Side-chain preferences of a nanobody designed against TusB

The target is the sulfurtransferase complex subunit TusB from Moraxellaceae: MSTISTSTLHQLCHAPSLWTNCINQIGALWQPNDALLLLGSAAQGVHDPRLNAFKIVYVLQADLDILGITTDQIQCKILSYDQWAQLVLSHQRHVTWK

The starting binder is a nanobody of 124 residues: QVQLVESGGGLVQAGGSLRLSCAASGFTFRNHNPAWFRRAPGKEREFVAAIDSLFGDTFYTDSVKGRFTISRDHAKNTVSLQMNSLRPEDTAVYYCAAARLTSDGYGEEDFLYWGQGTRVTVSA

The predicted pose of the binder on its target:
Amino acid sequence: MSTISTSTLHQLCHAPSLWTNCINQIGALWQPNDALLLLGSAAQGVHDPRLNAFKIVYVLQADLDILGITTDQIQCKILSYDQWAQLVLSHQRHVTWK
Amino acid sequence: QVQLVESGGGLVQAGGSLRLSCAASGFTFRNHNPAWFRRAPGKEREFVAAIDSLFGDTFYTDSVKGRFTISRDHAKNTVSLQMNSLRPEDTAVYYCAAARLTSDGYGEEDFLYWGQGTRVTVSA
Repeated sequence: MSTISTSTLHQLCHAPSLWTNCINQIGALWQPNDALLLLGSAAQGVHDPRLNAFKIVYVLQADLDILGITTDQIQCKILSYDQWAQLVLSHQRHVTWK
Repeated sequence: QVQLVESGGGLVQAGGSLRLSCAASGFTFRNHNPAWFRRAPGKEREFVAAIDSLFGDTFYTDSVKGRFTISRDHAKNTVSLQMNSLRPEDTAVYYCAAARLTSDGYGEEDFLYWGQGTRVTVSA
């Protein structure tokens, strides 16, 4: 049986105070080659240890700038808007958690 | 229908240069991370160089740093490996490969697509 690779970009918008439920749900749906992107208020959590459950986590530079968060030693990979568009186009499915 | 085709291999004297090229069809290198691997006689295939297409970074195994340069041409949908100051230990079959944009590994298992390889022989 051939496996069709379904890749989902999970876009997490909740502030970290609301993450417990949605992180569990994201984990339950997680497939190989999925990616997690922090948007808006979620960027407050770039240092949150709950992110260690995910292999690759992305964040927008624009959201870090708005929130005044310095980028030294951030575990997340930081994207421009153009890189965000490229990431979206590289995934078959997109789910927004808000 | 995905295909990677390497070219540019051959025989070259130590100290010489060679440029390998890899053409892709059925996908674009803009949306994948291209890499070169090589297999020397009697050895396992090893990572040589890669491009992280999302961030534009290049990576090289230590033994080729400063001598090899990976580059790509989006208009032609090709990736190249410029090999300078070649040494006999660079003798190998060189393989073009491509990984998903979000891959963060350089192991063989991280790569989806592979070419059939092009032979490079560096004579002493």

Every structure and binding outcome described here is computed rather than measured. Residues are numbered sequentially along each chain, not by an antibody scheme.

The site on TusB combines helical residues (Q83, Q86, S90), strand residues (Y58, K77, L79) and loop residues (N33, K55). The starting nanobody meets it with R30 in CDR1, L54 and F55 in CDR2, and R100, L101, T102 and D104 in CDR3. Each step makes one mutation in the running best, which is initially this starting design.

1. L54P replaces a CDR2 leucine that rests against target Y58, L79, Q83 and Q86 and makes a backbone hydrogen bond to Q83. Predicted affinity goes down. The variant cannot be placed reliably on the target. Proline has less reach, lacks an amide hydrogen and restricts the backbone, any of which could disturb this contact.

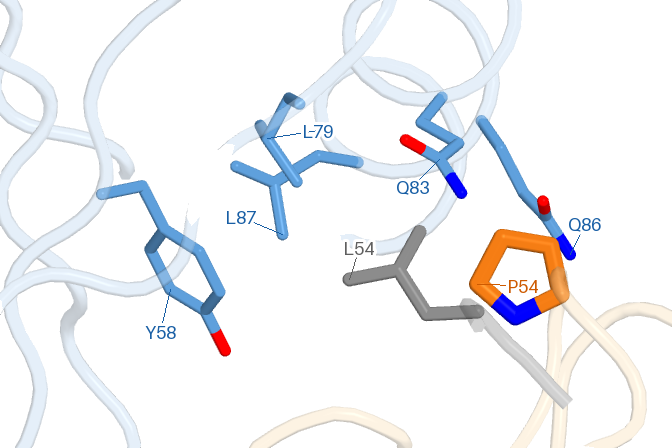
L54P laid onto the earlier pose near target Y58, L79, Q83 and Q86, with the old side chain gray, the new one orange and target residues blue. Only one of the repeated predictions is pictured each time, with dashes for its possible hydrogen bonds; the description keeps to bonds found in a majority of the models.

2. F55W enlarges the neighboring CDR2 ring, which lies against target Y58, K77, L79 and Q83. By the model's reckoning, the variant is a weaker binder than the running best. Its binding geometry is uncertain, but the indole may be too large for a surface that accommodates phenylalanine.

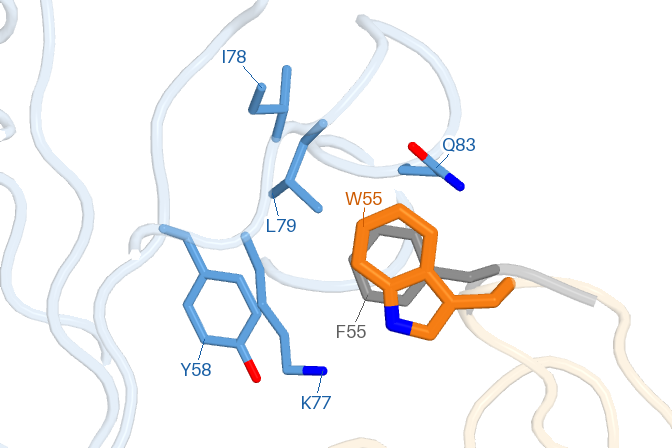
F55W beside target Y58, K77, L79 and Q83.

3. L101V shortens a CDR3 leucine that contacts target Q86 and S90. If it is introduced, the predicted verdict for binding is impairment. No dependable arrangement of the complex emerges. Valine is still nonpolar, but may be too short to reach the helix.

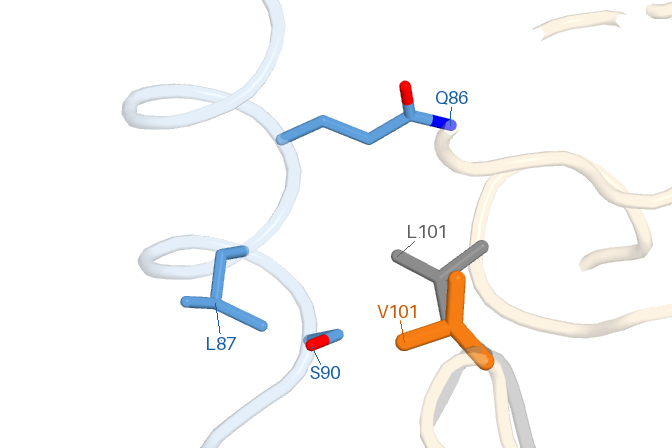
L101V with target Q86, L87 and S90.

4. S53L puts leucine in place of a CDR2 serine that only grazes target Q86. Computational scoring places the variant below the running best. The model cannot settle on a pose, and a plausible explanation is that the added bulk crowds the loop next to binder L54.

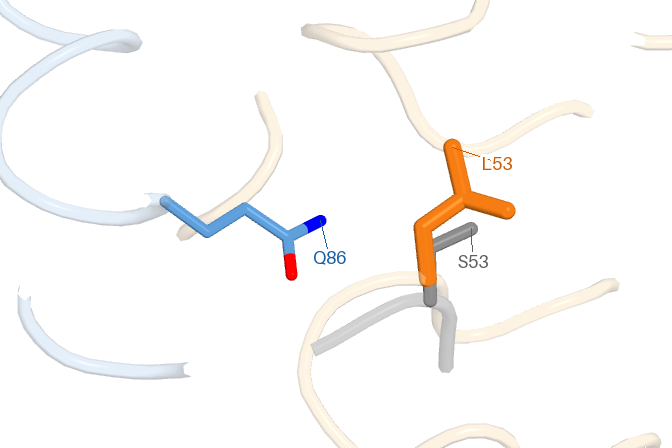
S53L near target Q86.

5. L54F sets an aromatic ring where leucine meets target Y58, L79, Q83 and Q86. The variant's modelled binding underperforms the running best. Its contacts cannot be assigned with confidence. Since both residues are hydrophobic, shape probably matters here as well.

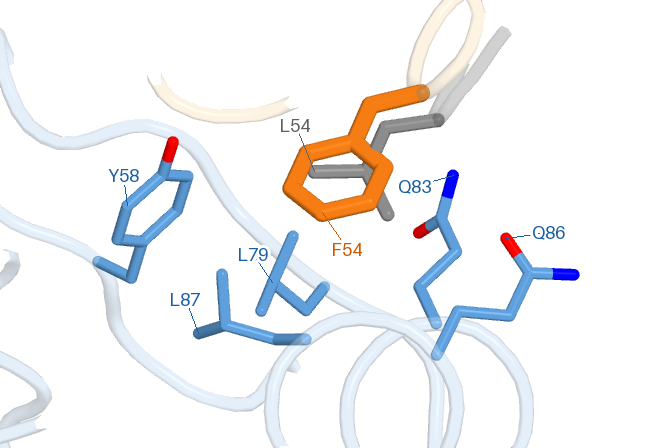
L54F among target Y58, L79, Q83 and Q86.

6. S53G removes the serine side chain at a position in marginal contact with target Q86. Predicted affinity stays flat, and serine is kept. The glycine backbone forms a hydrogen bond to Q86 without evident gain, and the serine hydroxyl appears dispensable.

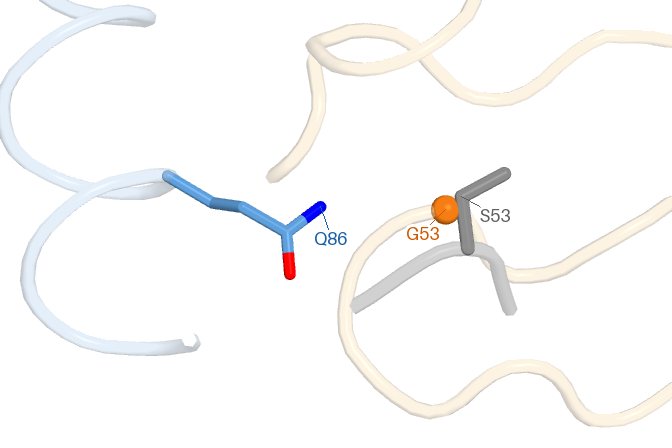
S53G and target Q86.

7. L101I exchanges the leucine lying against target Q86 and S90 for its isomer. The model reckons the variant as good a binder as the running best, so leucine stays. Isoleucine touches the same residues. Because it shares valine's β-branch, the loss with valine more likely reflects size than branching.

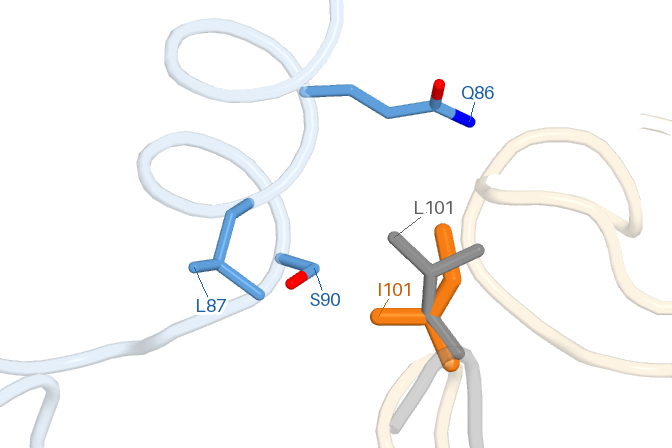
L101I beside target Q86, L87 and S90.

8. L54K introduces a positive charge where leucine contacts target Y58, L79, Q83 and Q86. With this mutation, binding is expected to be impaired. The variant has no trustworthy placement, perhaps because an ammonium group is costly to bury against Y58 and L79.

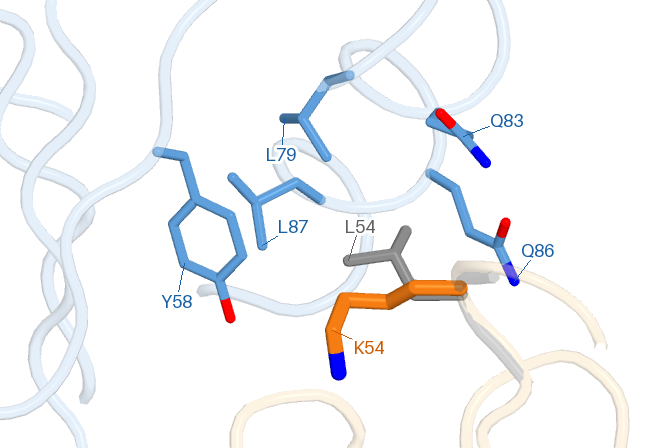
L54K laid onto the earlier pose, with target Y58, L79, Q83 and Q86.

9. R100H replaces a CDR3 arginine that leans on target N33. Computational scoring places the variant far above the running best, and the mutation is carried forward. H100 nestles against target S7, N33, S90 and H91, forming hydrogen bonds to S7 and the backbone of S90. Binder T102 gains contact with target A35 and hydrogen bonds to H91 and the N33 backbone, while binder D104 loses contact with target I56. The compact imidazole, able to donate and accept hydrogen bonds, seems to fit this polar patch and help seat the adjoining loop.

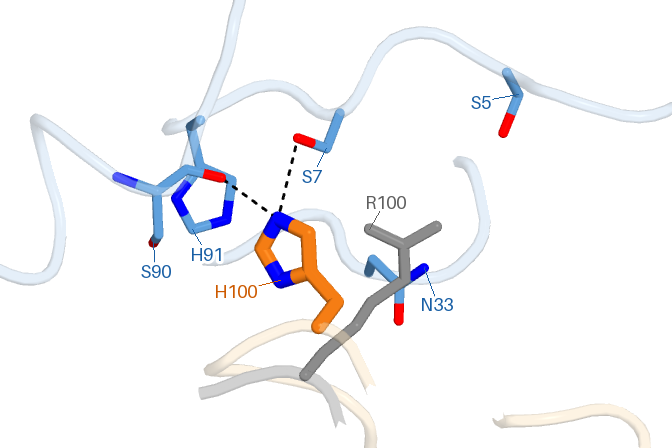
R100H among target S7, N33, S90 and H91.

10. L101N substitutes a polar amide for the leucine that meets target Q86 and S90. The variant's predicted binding falls far short of the running best. Its position on the target is unresolved. Taken with valine and isoleucine, this suggests a need for a sizeable nonpolar side chain, even though Q86 and S90 are themselves polar.

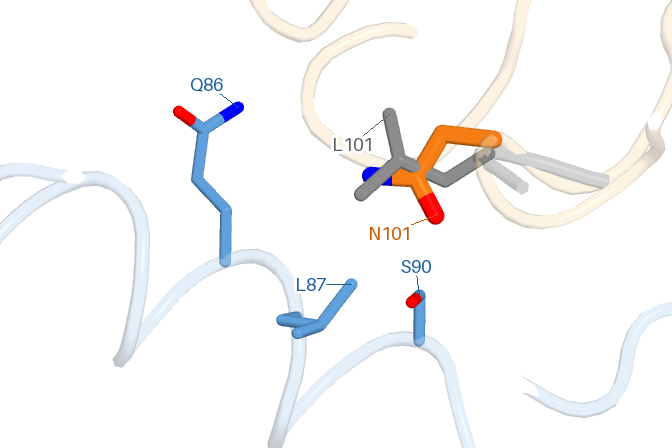
L101N laid onto the earlier pose, near target Q86, L87 and S90.

11. S53T adds a methyl group to the serine that brushes target Q86. Predicted affinity drops. Threonine likewise makes little contact with Q86, but binder T102 loses its hydrogen bond to target H91, and binder D104 again touches target I56. Extra bulk at position 53 may shift the whole binder, consistent with the penalty for leucine and the tolerance of glycine.

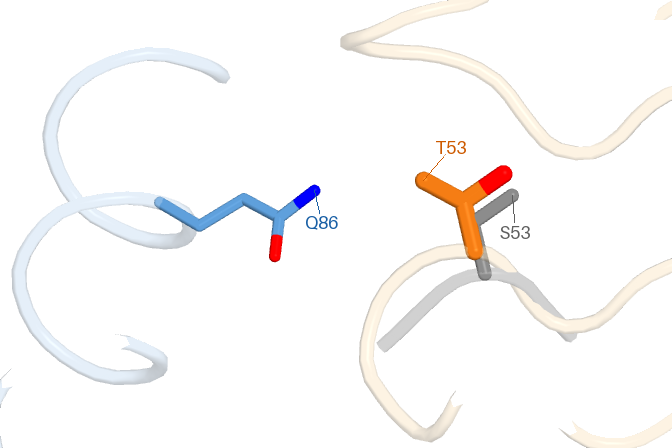
S53T next to target Q86.

12. S103L enlarges a CDR3 serine that scarcely reaches target N33. By the model's reckoning, the variant is a far weaker binder than the running best. The leucine finds no consistent partner on the target. Binder H100 loses its packing against target S90 and H91, as does binder T102 against H91. New contacts, from binder N31 to target L89 and binder L101 to target L87, apparently cannot offset this disturbance of CDR3.

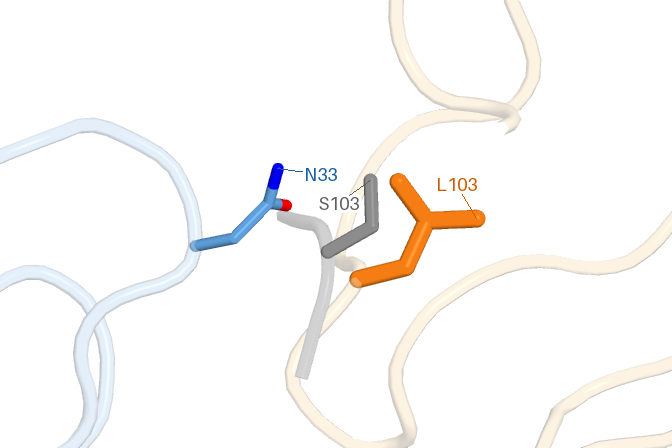
S103L near target N33.

13. N31I replaces a CDR1 asparagine in only glancing contact with target Q86, L89 and S90. If it is introduced, the predicted verdict is improvement, and it joins R100H in the running best. I31 now sits against all of these residues. Binder S53 gains a backbone hydrogen bond to target Q86, while binder T102 loses contact with target A35. Isoleucine probably gives L89 a hydrophobic partner that the amide could not provide.

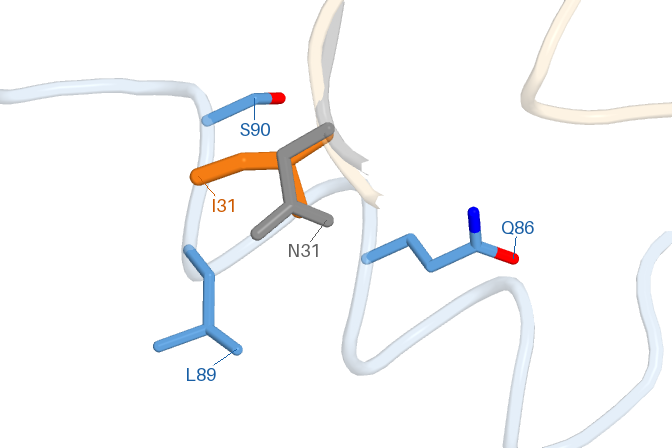
N31I with target Q86, L89 and S90.

14. T102N alters a CDR3 threonine that lies against target Y58 and H91 and hydrogen-bonds to H91 and the N33 backbone. Computational scoring places the variant far below the running best. Asparagine keeps these bonds and adds one to Y58, but the packing against Y58 and H91 disappears, and binder I31 loses contact with target Q86. A close fit to the rings appears to be worth more than another hydrogen bond.

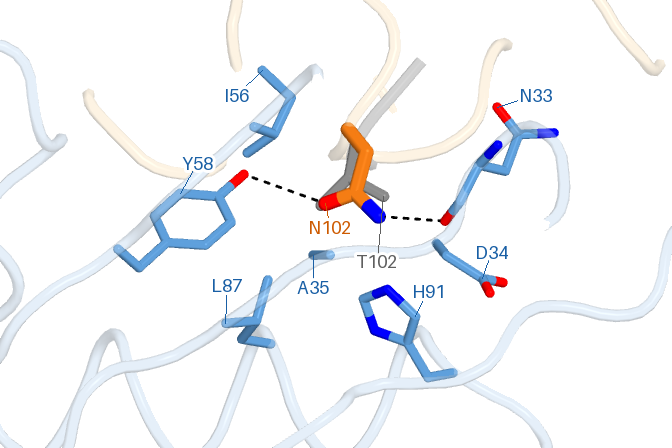
T102N among target N33, A35, Y58 and H91.

15. D104G removes a CDR3 aspartate that touches target K55 and forms a salt bridge with it. The variant's modelled binding parallels the running best, and aspartate is retained. Glycine instead makes a backbone hydrogen bond to K55. Either this compensates or the salt bridge contributes little, as is common for charge pairs exposed to water.

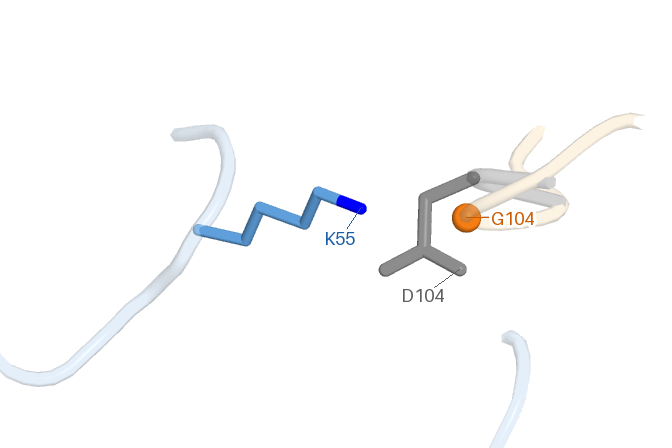
D104G beside target K55.

16. R30K exchanges one basic residue for another in CDR1, where the arginine's backbone hydrogen-bonds to target Q86. Predicted affinity is essentially unchanged, so arginine remains. Lysine preserves the bond, presumably because a main-chain interaction depends little on which of these side chains is present.

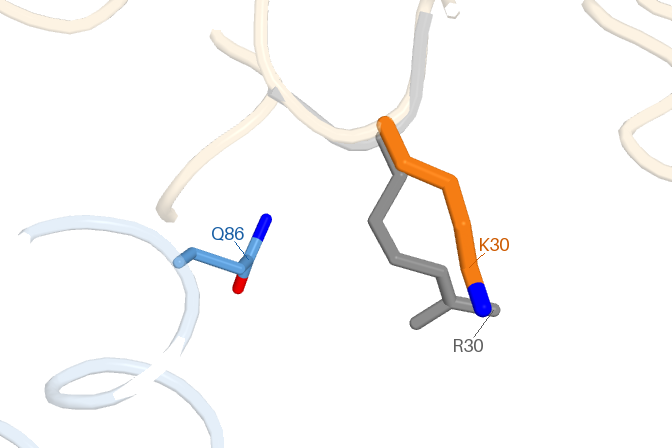
R30K and target Q86.

17. L54K is now made in the design carrying N31I+R100H, where leucine still contacts target Y58, L79, Q83 and Q86. The model judges the variant a far weaker binder than the running best. Again no reliable pose is found, which suggests that the gains in CDR1 and CDR3 do not relieve the need for a nonpolar fit here.

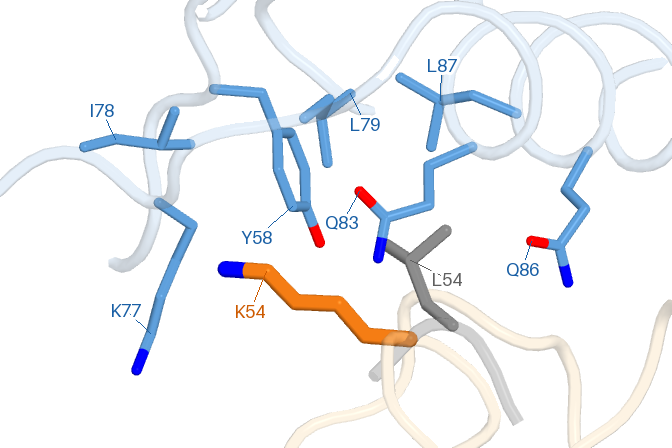
L54K laid onto the running best's pose, near target Y58, L79, Q83 and Q86.

The best design overall is N31I+R100H: QVQLVESGGGLVQAGGSLRLSCAASGFTFRIHNPAWFRRAPGKEREFVAAIDSLFGDTFYTDSVKGRFTISRDHAKNTVSLQMNSLRPEDTAVYYCAAAHLTSDGYGEEDFLYWGQGTRVTVSA

It is predicted to bind far better than the starting design, and its interface is modelled with moderate confidence.

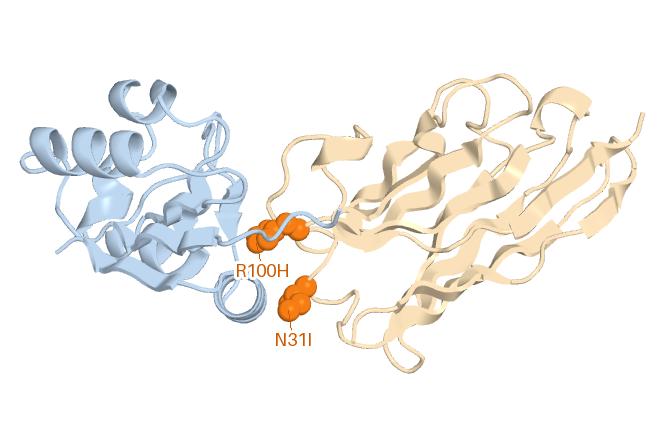
The whole final complex, with the target pale blue, the binder pale orange and the N31I+R100H side chains as orange spheres.

Against TusB, the predictions favor closely fitted nonpolar side chains on the helix and strands, together with compact hydrogen-bonding residues near target N33 and H91. In CDR2, L54 and F55 cover target Y58, L79 and Q83, and they rank above every replacement tried. Along the target helix from Q86 to S90, the preference is for isoleucine at binder position 31 and leucine or isoleucine at 101. Histidine at binder position 100 engages target S7, N33, S90 and H91, while threonine at 102 combines hydrogen bonds with packing against target Y58 and H91.

The predictions tolerate lysine at binder position 30 and glycine at 53 or 104. They disfavor proline, phenylalanine or lysine at 54, tryptophan at 55, valine or asparagine at 101, and asparagine at 102. They also argue against enlarging binder S53 or S103, where sparse contact with the target does not appear to mean room for a larger side chain.